# Redesigning an Antibody Fv Against a Response Regulator

The target is a response regulator from the TACK group of archaea; the sequence shown may be only one domain of it.

Target sequence: MKKHFFRILIIDDSNAMRYLLRQIIDRNDITPYVEDAPNGIIGIEKFIQFKPDLVILDLRMPDIDGLDVLKKMQELNPSSYVIVISSSTAKIDTQDAMKYGACDYIVKPFDRNEIAFKIIKALREKARNDQMKEYITSLNSTIK

Starting antibody Fv, heavy and light variable domains: VH: EVQLEQSGAELMKPGASVKISCKATGYIGTGLSMEWIKQRPGHSLEWIGEINVRRGRTYYNEKVKGKVTFTADASSNTAYMQLSSLTSEDSAVYYCARWRKDGAYWGQGTTLTVSS VL: DIELTQSPATLSVTPGDSVSLSCRASQSVLSSLHWYQQKSHESPRLLIKYASTRESGIPSRFSGSGSGTDFTLSINSVETEDFGVYFCQQDQTVPPTFGGGTKLDIK

Here is the predicted structure of the unmutated complex.
Amino acid sequence: MKKHFFRILIIDDSNAMRYLLRQIIDRNDITPYVEDAPNGIIGIEKFIQFKPDLVILDLRMPDIDGLDVLKKMQELNPSSYVIVISSSTAKIDTQDAMKYGACDYIVKPFDRNEIAFKIIKALREKARNDQMKEYITSLNSTIK
Amino acid sequence: EVQLEQSGAELMKPGASVKISCKATGYIGTGLSMEWIKQRPGHSLEWIGEINVRRGRTYYNEKVKGKVTFTADASSNTAYMQLSSLTSEDSAVYYCARWRKDGAYWGQGTTLTVSS
Amino acid sequence: DIELTQSPATLSVTPGDSVSLSCRASQSVLSSLHWYQQKSHESPRLLIKYASTRESGIPSRFSGSGSGTDFTLSINSVETEDFGVYFCQQDQTVPPTFGGGTKLDIK
Repeated sequence: MKKHFFRILIIDDSNAMRYLLRQIIDRNDITPYVEDAPNGIIGIEKFIQFKPDLVILDLRMPDIDGLDVLKKMQELNPSSYVIVISSSTAKIDTQDAMKYGACDYIVKPFDRNEIAFKIIKALREKARNDQMKEYITSLNSTIK
Repeated sequence: EVQLEQSGAELMKPGASVKISCKATGYIGTGLSMEWIKQRPGHSLEWIGEINVRRGRTYYNEKVKGKVTFTADASSNTAYMQLSSLTSEDSAVYYCARWRKDGAYWGQGTTLTVSS
Repeated sequence: DIELTQSPATLSVTPGDSVSLSCRASQSVLSSLHWYQQKSHESPRLLIKYASTRESGIPSRFSGSGSGTDFTLSINSVETEDFGVYFCQQDQTVPPTFGGGTKLDIK
């Protein structure tokens, strides 16, 4: 029996943070399909190759402004969900990220349960939207 | 519920290497990550690191750099920890553990004795 | 690394006594502080997760409280099976770290 799992991409320049996010995903049995990237350039490359359903994106990275990464990913695939991680001092960046299509945000330092809840919530909404698109496509094919 | 079974006690000489195993059975879920913990008598418990058995991905405590190597056999759901260049400081009980949303699971421990 | 300081180091009590064990973190761990019990020659056993959530199968006489840097494990009416070592553990910050433990002894 073929099993469909969501694909999660983590883009964060902190090795410790990438490890923590992977651990949270594993401990909650969310998906075995997780990729990560240490910077924006590699993040965009993996976004194209891995085709994630959900991206967890740190706004502060050494090579590219995280908001520009968010904009690029939304251009490449508007159906991909993005949760943004921001520092507590970057309130305007959080507002801009939501304006540019992020589905949620997390402020550091974060509660581990808050992250798990937001990941699960985003994936549930992704699943519902994907099922609705598939149903609509099926109806259009039948009508033709 | 997962069960973790570790390899038996080891008596080693300084300078040798040893490999400790931890096998997972029962419900495993979507992934299998194993954490390793050191317990010396009279000292705090020390987190050594983690390996994802299915992907081979590792993360080490910086304090064990160069001492510890994790490997895994995904087909048998078994994690391995190798300790090199043993000293008396390595004498301890070593646990593998797995934290899940539904509980925390610990192996029975492997006692390592390094004697001159 | 986040240092967890447990006090007292040893607590001698009679069955039926109520006790409180302290764990203090060198910086905030929010609610990611967990309590374990370890009896002689046994693996650690998780009692309380996320400061205050009792693990399944743990008697209601065990409770946890606190957040940030100051945490307490309470045992109402200690039973003979409760003697052993108790330690706290944080996993908010990598690497996760453990307290030095509190030994609960029979008086």

The structures and binding effects described here, however plausible, are all computed predictions, not measurements.

## LC p.Pro96Ala

Relative to the working design, which at this first step is the starting antibody, LC p.Pro96Ala is predicted to bind better. HC and LC denote the heavy and light chains, each numbered sequentially as shown. Position 96 lies in the third CDR loop of the light chain (CDR-L3), and neither the old proline nor the new alanine makes a steady contact with the target. The contacts therefore don't explain the gain. Perhaps the smaller, less rigid alanine lets the loop settle more easily, but that is only an inference. The swap is carried forward.

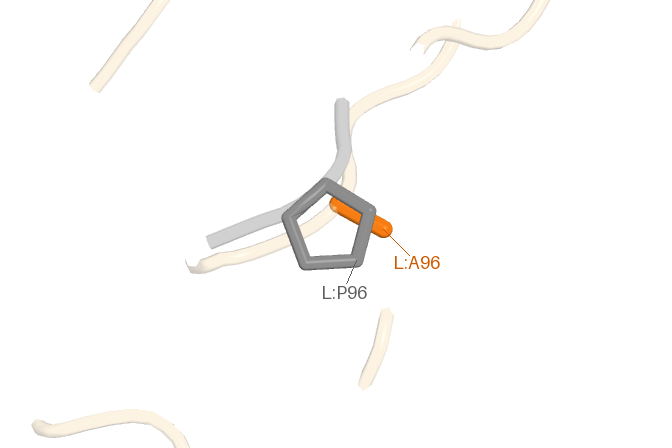
LC p.Pro96Ala in close-up, with the old side chain in gray and the new one in orange; no target residue is close enough to be drawn in blue. These views use one predicted model apiece and draw its polar contacts as dashes; some don't hold up in repeat predictions, and the text doesn't count them.

## HC p.Arg57Tyr

In the HC p.Arg57Tyr variant, the interaction with the target is predicted to be preserved, neither stronger nor weaker. Position 57 sits in CDR-H2, where the binder's arginine packs on the target's Arg22 even though both side chains are positively charged. Tyrosine removes that like-charge pairing and still packs on Arg22. One might expect relief from the repulsion to help, yet no gain is predicted, so the original pairing may cost little. The working design keeps Arg57.

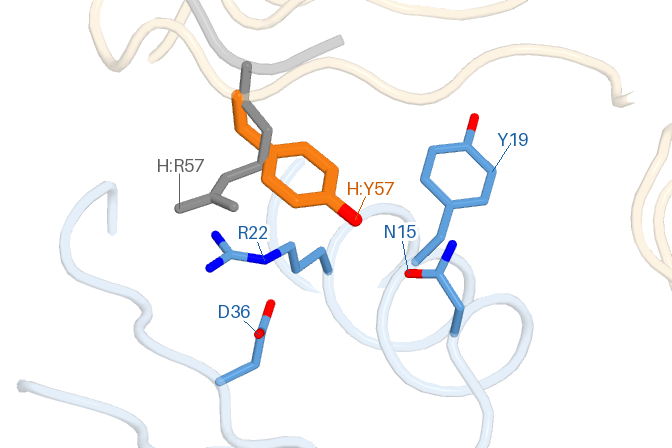
HC p.Arg57Tyr in close-up, with target residues Asn15, Tyr19, Arg22 and Asp36.

## HC p.Arg100Lys

Against the working design, HC p.Arg100Lys is predicted to leave an unchanged binder. Arg100, in CDR-H3, forms a salt bridge with the target's Asp29. Lysine keeps the positive charge and, in the model, makes more contacts: it forms salt bridges with both Asp26 and Asp29, its side chain hydrogen-bonds to the backbone of Asp26, and it packs on Arg27. Meanwhile, LC Asp91 loses its salt bridge with the target's Arg112. The losses and gains may roughly cancel. Arg100 stays.

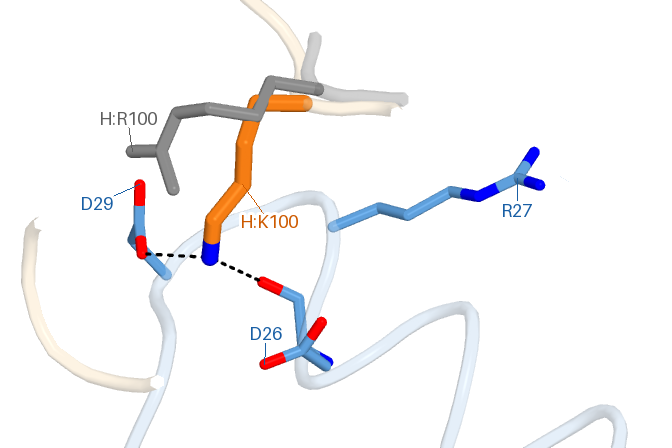
HC p.Arg100Lys in close-up, with target residues Asp26, Arg27 and Asp29.

## HC p.Ser33His

It seems that HC p.Ser33His, when placed in the working design, is highly unfavorable to predicted binding. Ser33 is a small CDR-H1 residue that hydrogen-bonds to the target's Asp26. Histidine keeps that hydrogen bond and even packs on Asp26, so the listed contacts do not account for so large a loss. The likeliest simple reason is size: histidine is much bulkier than serine, and this position may have little room to spare. The working design retains Ser33.

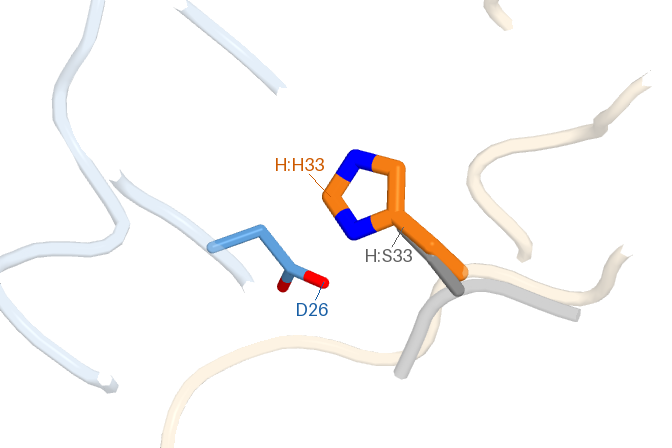
HC p.Ser33His in close-up, with target residue Asp26.

## HC p.Arg100Phe

HC p.Arg100Phe, predicted binding outlook: likely neutral. This second swap at position 100 removes the positive charge altogether, and with it the salt bridge to the target's Asp29. Phenylalanine packs on Asp29 instead. Around it, HC Tyr27 gains a hydrogen bond to Asp29, HC Glu50 gains one to Gln23, and HC Lys101 now packs on Asp29. These new contacts may make up for the lost charge pair. Arg100 again remains in place.

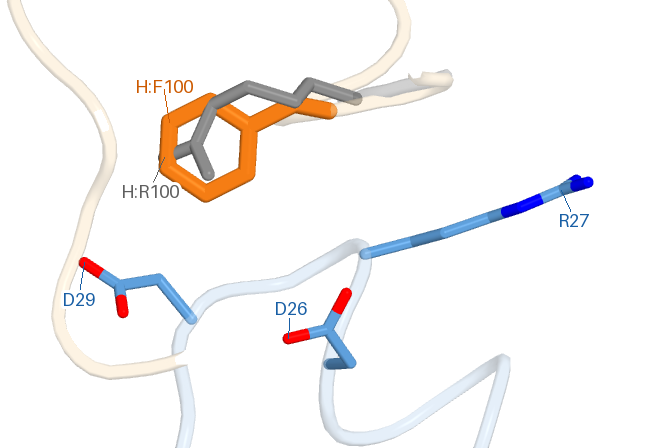
HC p.Arg100Phe in close-up, with target residues Asp26, Arg27 and Asp29.

## HC p.Gly31Leu

Relative to the working design, HC p.Gly31Leu is predicted to bind the same. Gly31, in CDR-H1, has no side chain to offer and only grazes the target's Asp26. Leucine gives the loop a greasy side chain that packs on the target's Pro32, a sensible pairing of two nonpolar groups. The extra contact nevertheless brings no predicted benefit; it may be too small, or offset by a cost the contacts do not show. Gly31 is kept.

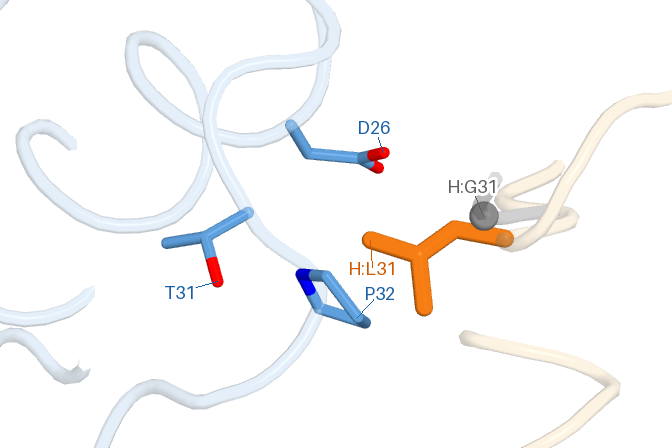
HC p.Gly31Leu in close-up, with target residues Asp26, Thr31 and Pro32.

## HC p.Thr30His, p.Leu32Phe, p.Ser33His and p.Arg100Gln

In the variant combining HC p.Thr30His, p.Leu32Phe, p.Ser33His and p.Arg100Gln, the interaction with the target is predicted to be greatly weakened. Yet His30 makes more contacts than Thr30 did: it adds packing on Ile30, Thr31 and Pro32 to that on Phe5 and Asp29, and gains hydrogen bonds to Asp29. Position 32 has no steady contact before or after. His33 loses the hydrogen bond to Asp26, Gln100 loses the salt bridge to Asp29, and LC Asp91 loses its salt bridge with Arg112.

The four swaps cannot be separated here, but p.Ser33His alone was already predicted to be very harmful, so it is a reasonable suspect. None is carried forward.

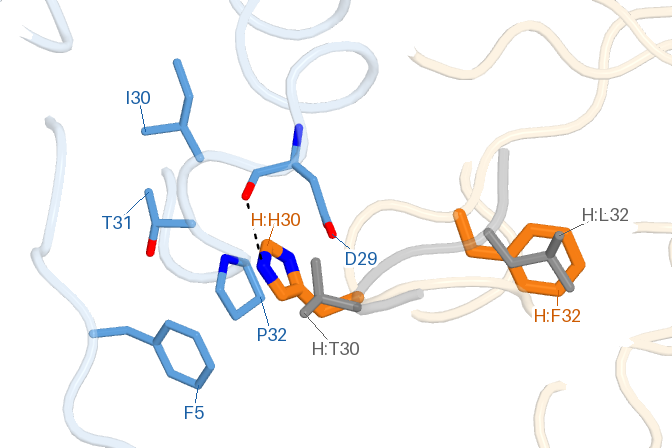
HC p.Thr30His and p.Leu32Phe in close-up, with target residues Phe5, Asp29, Ile30, Thr31 and Pro32.

## HC p.Tyr59Leu

Against the working design, HC p.Tyr59Leu is predicted to leave a much poorer binder. Tyr59, in CDR-H2, packs on the target's Asn15 and Tyr19. Leucine still touches Tyr19 but gives up Asn15. Nearby, HC Trp47 no longer packs on Tyr19, and LC Val94 no longer packs on Leu20; a new hydrogen bond from HC Glu50 to Gln23 does not make up the difference. The inference is that leucine, smaller and not aromatic, cannot cover the surface that tyrosine fills. Tyr59 stays.

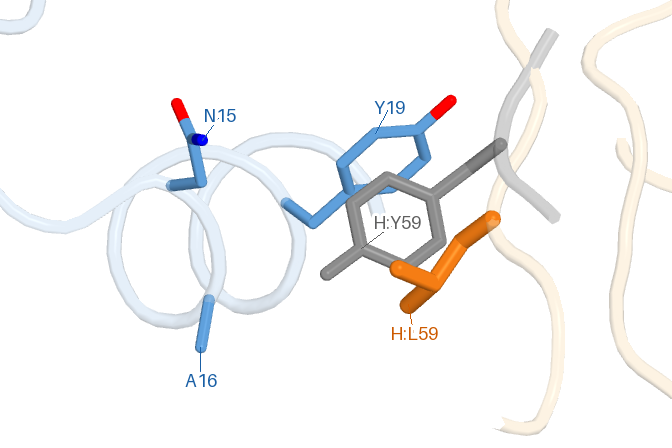
HC p.Tyr59Leu in close-up, with target residues Asn15, Ala16 and Tyr19.

## HC p.Ser33Thr and p.Tyr59Pro with LC p.Tyr50Arg and p.Asp91Asn

It seems that HC p.Ser33Thr and p.Tyr59Pro with LC p.Tyr50Arg and p.Asp91Asn, when placed together in the working design, are highly unfavorable to predicted binding. The model does not settle on a trustworthy arrangement of this variant against the target, so its new contacts cannot be read.

What is at stake is clear from the old ones: Ser33 hydrogen-bonds to Asp26, Tyr59 packs on Asn15 and Tyr19, LC Tyr50 packs on Asn113, and LC Asp91 forms salt bridges with Arg27 and Arg112. Asparagine would remove the negative charge behind those salt bridges, but the blame cannot be divided among the four. All are set aside.

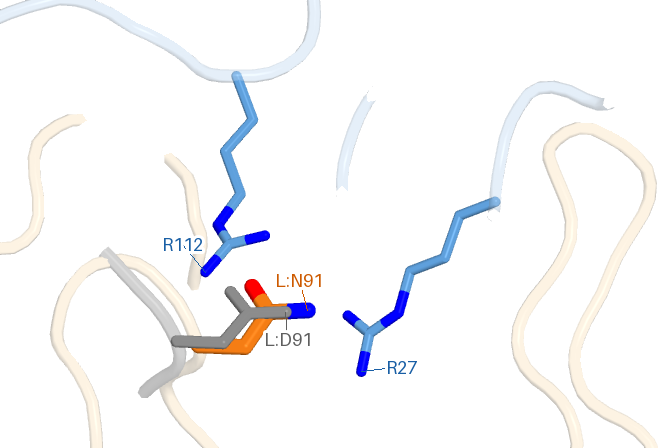
LC p.Asp91Asn in close-up, with target residues Arg27 and Arg112.

## HC p.Thr30Leu, p.Gly31Ser, p.Arg57Tyr and p.Trp99Asn

HC p.Thr30Leu, p.Gly31Ser, p.Arg57Tyr and p.Trp99Asn, predicted binding outlook: likely positive. Leu30 keeps the packing on the target's Phe5 and Asp29, adds Pro32, and gains a hydrogen bond from its own backbone to Asp29. Ser31 makes only slight contact. Tyr57 packs on Arg22 and now hydrogen-bonds both to Arg22 and to the backbone of Val34. Asn99, in CDR-H3, still packs on Arg27 as the tryptophan did.

Elsewhere, HC Glu50 gains a hydrogen bond to Gln23, HC Asn52 gains one to Asp26, and LC Val94 packs on Ala16, while LC Asp91 loses its salt bridge with Arg112. The greasy leucine suits Phe5 and Pro32, but the gain belongs to the group: p.Arg57Tyr alone was predicted neutral, and the others were not tested singly. All four join LC Ala96 in the working design.

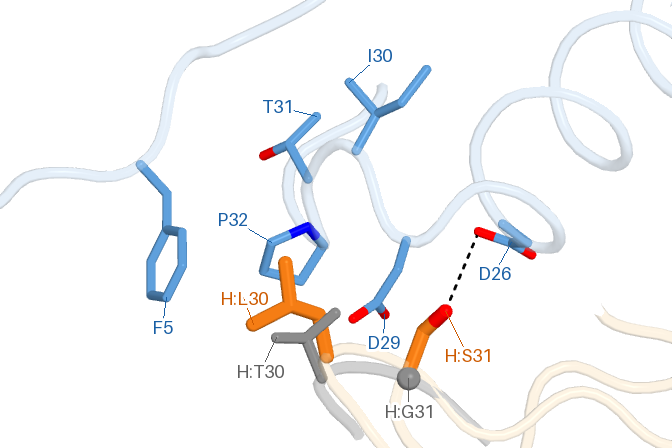
HC p.Thr30Leu and p.Gly31Ser in close-up, with target residues Phe5, Asp26, Asp29, Ile30, Thr31 and Pro32.

## LC p.Tyr50Phe

Relative to the working design, LC p.Tyr50Phe is predicted to bind the same. Tyr50, in CDR-L2, packs on the target's Arg112 and Asn113, and phenylalanine keeps both contacts. The two side chains differ only by a hydroxyl group, which seems to do little here. In the heavy chain, Arg100 gains a salt bridge with Asp26 while Asn52 loses its hydrogen bond to the same residue. Tyr50 is retained.

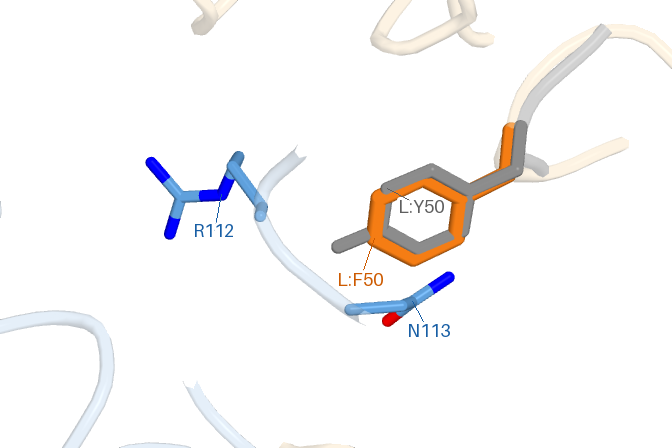
LC p.Tyr50Phe in close-up, with target residues Arg112 and Asn113.

## HC p.Tyr57Phe

In the HC p.Tyr57Phe variant, the interaction with the target is predicted to be preserved. Without the hydroxyl, position 57 loses its hydrogen bonds to Arg22 and to the backbone of Val34, but the ring still packs on Arg22 and now also on Tyr19. HC Arg55 and Asn52 lose their hydrogen bonds to Pro32 and Asp26, while Arg100 gains a salt bridge with Asp26. The aromatic ring may matter more here than the hydroxyl. The working design keeps Tyr57.

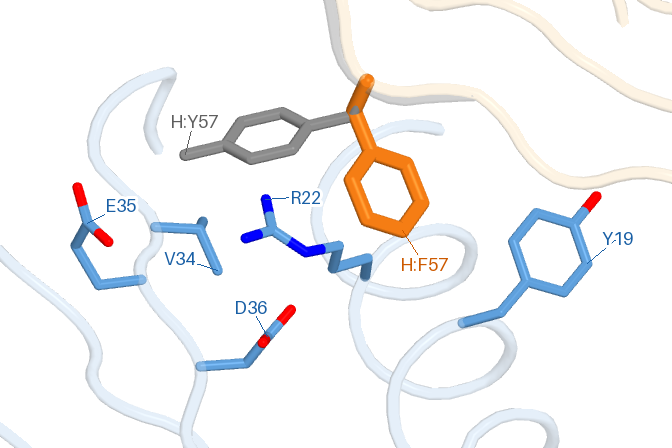
HC p.Tyr57Phe in close-up, with target residues Tyr19, Arg22, Val34, Glu35 and Asp36.

## HC p.Gly29Asn, p.Tyr59Phe and p.Lys101Glu with LC p.Asp91Tyr

Against the working design, HC p.Gly29Asn, p.Tyr59Phe and p.Lys101Glu with LC p.Asp91Tyr are predicted to leave a much poorer binder. Several contacts survive: Phe59 packs on Asn15, Ala16 and Tyr19 just as tyrosine did, Glu101 keeps its backbone hydrogen bond with Arg27, and Asn29 even gains a hydrogen bond to Asp29.

The clearest loss is at LC position 91, where uncharged tyrosine cannot form the salt bridge that aspartate makes with the target's Arg27. HC Leu30 also loses its backbone hydrogen bond to Asp29, and HC Asn99 its packing on Arg27. The lost charge pair probably contributes, though four swaps made together cannot prove it. None is kept.

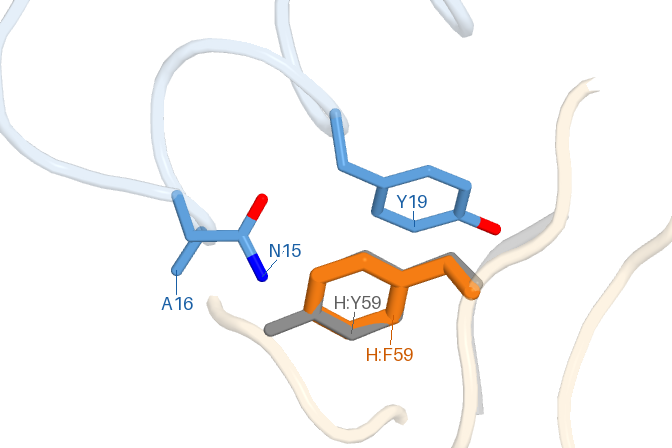
HC p.Tyr59Phe in close-up, with target residues Asn15, Ala16 and Tyr19.

## LC p.Tyr50Asn

It seems that LC p.Tyr50Asn, when placed in the working design, is inconsequential for predicted binding. Asparagine is much smaller than tyrosine: it gives up the packing on Arg112 and only grazes Asn113. LC Ser31 also loses its hydrogen bond to Asp111. That this costs nothing in the prediction suggests that the contacts at this edge of the interface contribute little. Tyr50 remains.

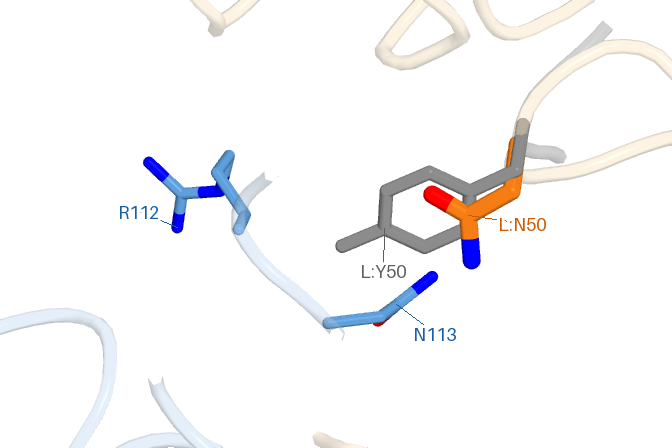
LC p.Tyr50Asn in close-up, with target residues Arg112 and Asn113.

## HC p.Asn52Lys and p.Tyr57Trp with LC p.Tyr50Glu and p.Asp91Gln

HC p.Asn52Lys and p.Tyr57Trp with LC p.Tyr50Glu and p.Asp91Gln, predicted binding outlook: strongly negative. Lys52 loses the hydrogen bond to Asp26. Trp57 packs on Arg22 but loses both hydrogen bonds, a loss that p.Tyr57Phe appeared to tolerate. Glu50 barely meets Asn113. LC Gln91 replaces the salt bridge with Arg27 by a hydrogen bond and no longer packs on Arg112.

HC Arg100 gains a salt bridge with Asp26, evidently not enough to compensate. Losing the negative charge at LC 91 is a plausible part of the cause, but this combination does not isolate it. All four are dropped.

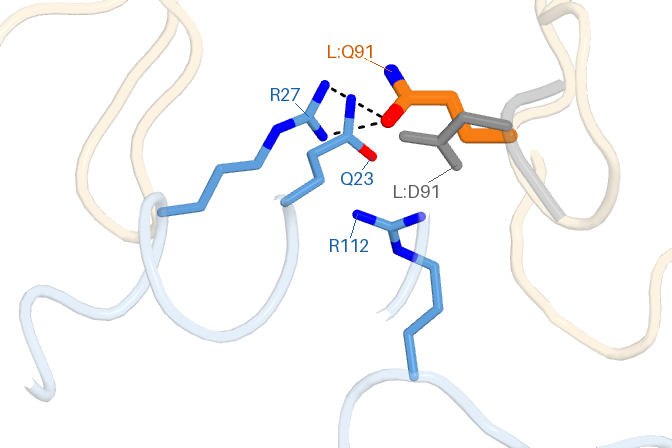
LC p.Asp91Gln in close-up, from the variant with four swaps, with target residues Gln23, Arg27 and Arg112.

## HC p.Leu30Gly, p.Arg55Ala, p.Tyr57Phe and p.Asn99Trp

Relative to the working design, the combination of HC p.Leu30Gly, p.Arg55Ala, p.Tyr57Phe and p.Asn99Trp is predicted to bind worse. Gly30 loses every contact leucine made, with Phe5, Asp29 and Pro32. Ala55 cannot replace arginine's hydrogen bond to the backbone of Pro32. Phe57 packs on Tyr19 and Arg22, and Trp99 packs on Arg27 as asparagine does.

Since p.Tyr57Phe alone was predicted neutral, the loss more likely involves the other swaps; removing the nonpolar side chain at position 30 is one candidate. The working design is unchanged.

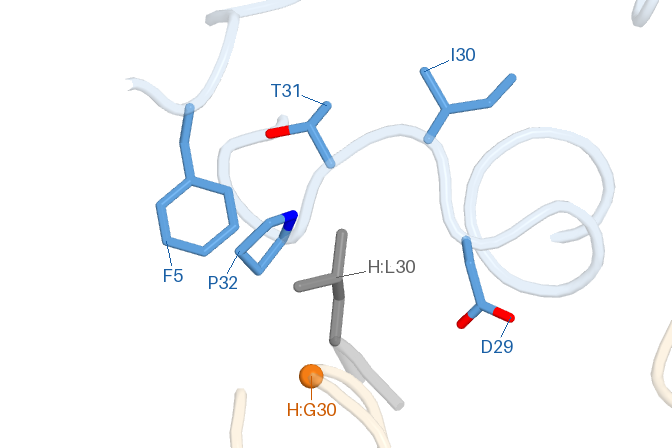
HC p.Leu30Gly in close-up, with target residues Phe5, Asp29, Ile30, Thr31 and Pro32.

## LC p.Asp91Gln

In the LC p.Asp91Gln variant, the interaction with the target is predicted to be weakened. This time the swap stands alone. Aspartate forms a salt bridge with the target's Arg27 and packs on Arg112; glutamine keeps only a hydrogen bond to Arg27 and the backbone hydrogen bond to Arg112. HC Asn52 also loses its hydrogen bond to Asp26. Glutamine is polar but uncharged, so a weaker pairing with arginine is the natural inference. Asp91 stays.

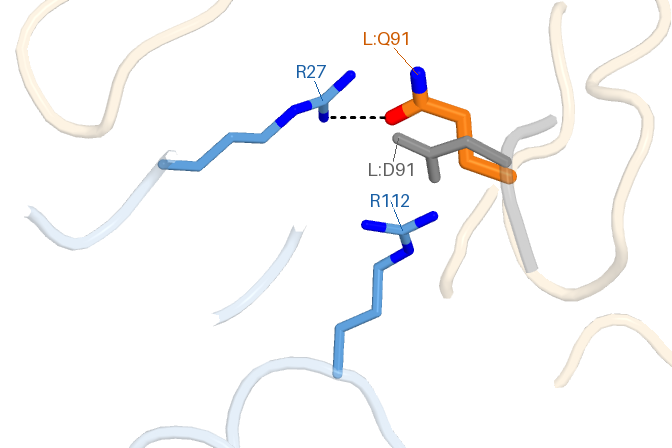
LC p.Asp91Gln in close-up, as a single swap, with target residues Arg27 and Arg112.

## The final design

The overall best is the design carrying LC p.Pro96Ala and HC p.Thr30Leu, p.Gly31Ser, p.Arg57Tyr and p.Trp99Asn. It is predicted to bind far better than the starting antibody, and its interface is modelled with confidence.

Final antibody Fv, heavy and light variable domains: VH: EVQLEQSGAELMKPGASVKISCKATGYIGLSLSMEWIKQRPGHSLEWIGEINVRRGYTYYNEKVKGKVTFTADASSNTAYMQLSSLTSEDSAVYYCARNRKDGAYWGQGTTLTVSS VL: DIELTQSPATLSVTPGDSVSLSCRASQSVLSSLHWYQQKSHESPRLLIKYASTRESGIPSRFSGSGSGTDFTLSINSVETEDFGVYFCQQDQTVPATFGGGTKLDIK

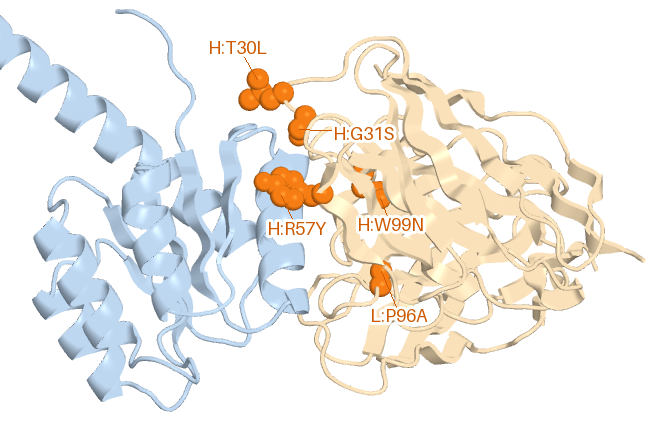
The whole final complex, with the target in pale blue, the binder in pale orange, and the side chains that differ from the start as orange spheres.

## What this target wants from a binder

The predictions favor a binder that matches the target's charges and covers its Tyr19. At LC 91, they favor a negative charge facing Arg27 and Arg112: glutamine alone weakens predicted binding, and asparagine and tyrosine appear only in combinations that are predicted to fare much worse. At HC 59, they favor tyrosine against Asn15, Ala16 and Tyr19. Leucine alone is predicted to be very costly there, while phenylalanine and proline remain unresolved because they were tried only in failing groups. At HC 33, they favor small serine beside Asp26; histidine is best avoided, and threonine was never tested alone.

Other positions look more forgiving in the predictions. HC 57 accepts arginine, tyrosine or phenylalanine over Arg22, and HC 100 accepts arginine, lysine or phenylalanine near Asp29. LC 50 tolerates tyrosine, phenylalanine or asparagine. At HC 30, leucine fits the nonpolar surface of Phe5 and Pro32, but its predicted benefit is seen only alongside other swaps. At LC 96, the predictions favor alanine over proline, though neither touches the target.

The broader lesson is that counting contacts is not enough. Histidine at HC 33 keeps its hydrogen bond and is still predicted to be very harmful, while asparagine at LC 50 loses most of its contact at no predicted cost.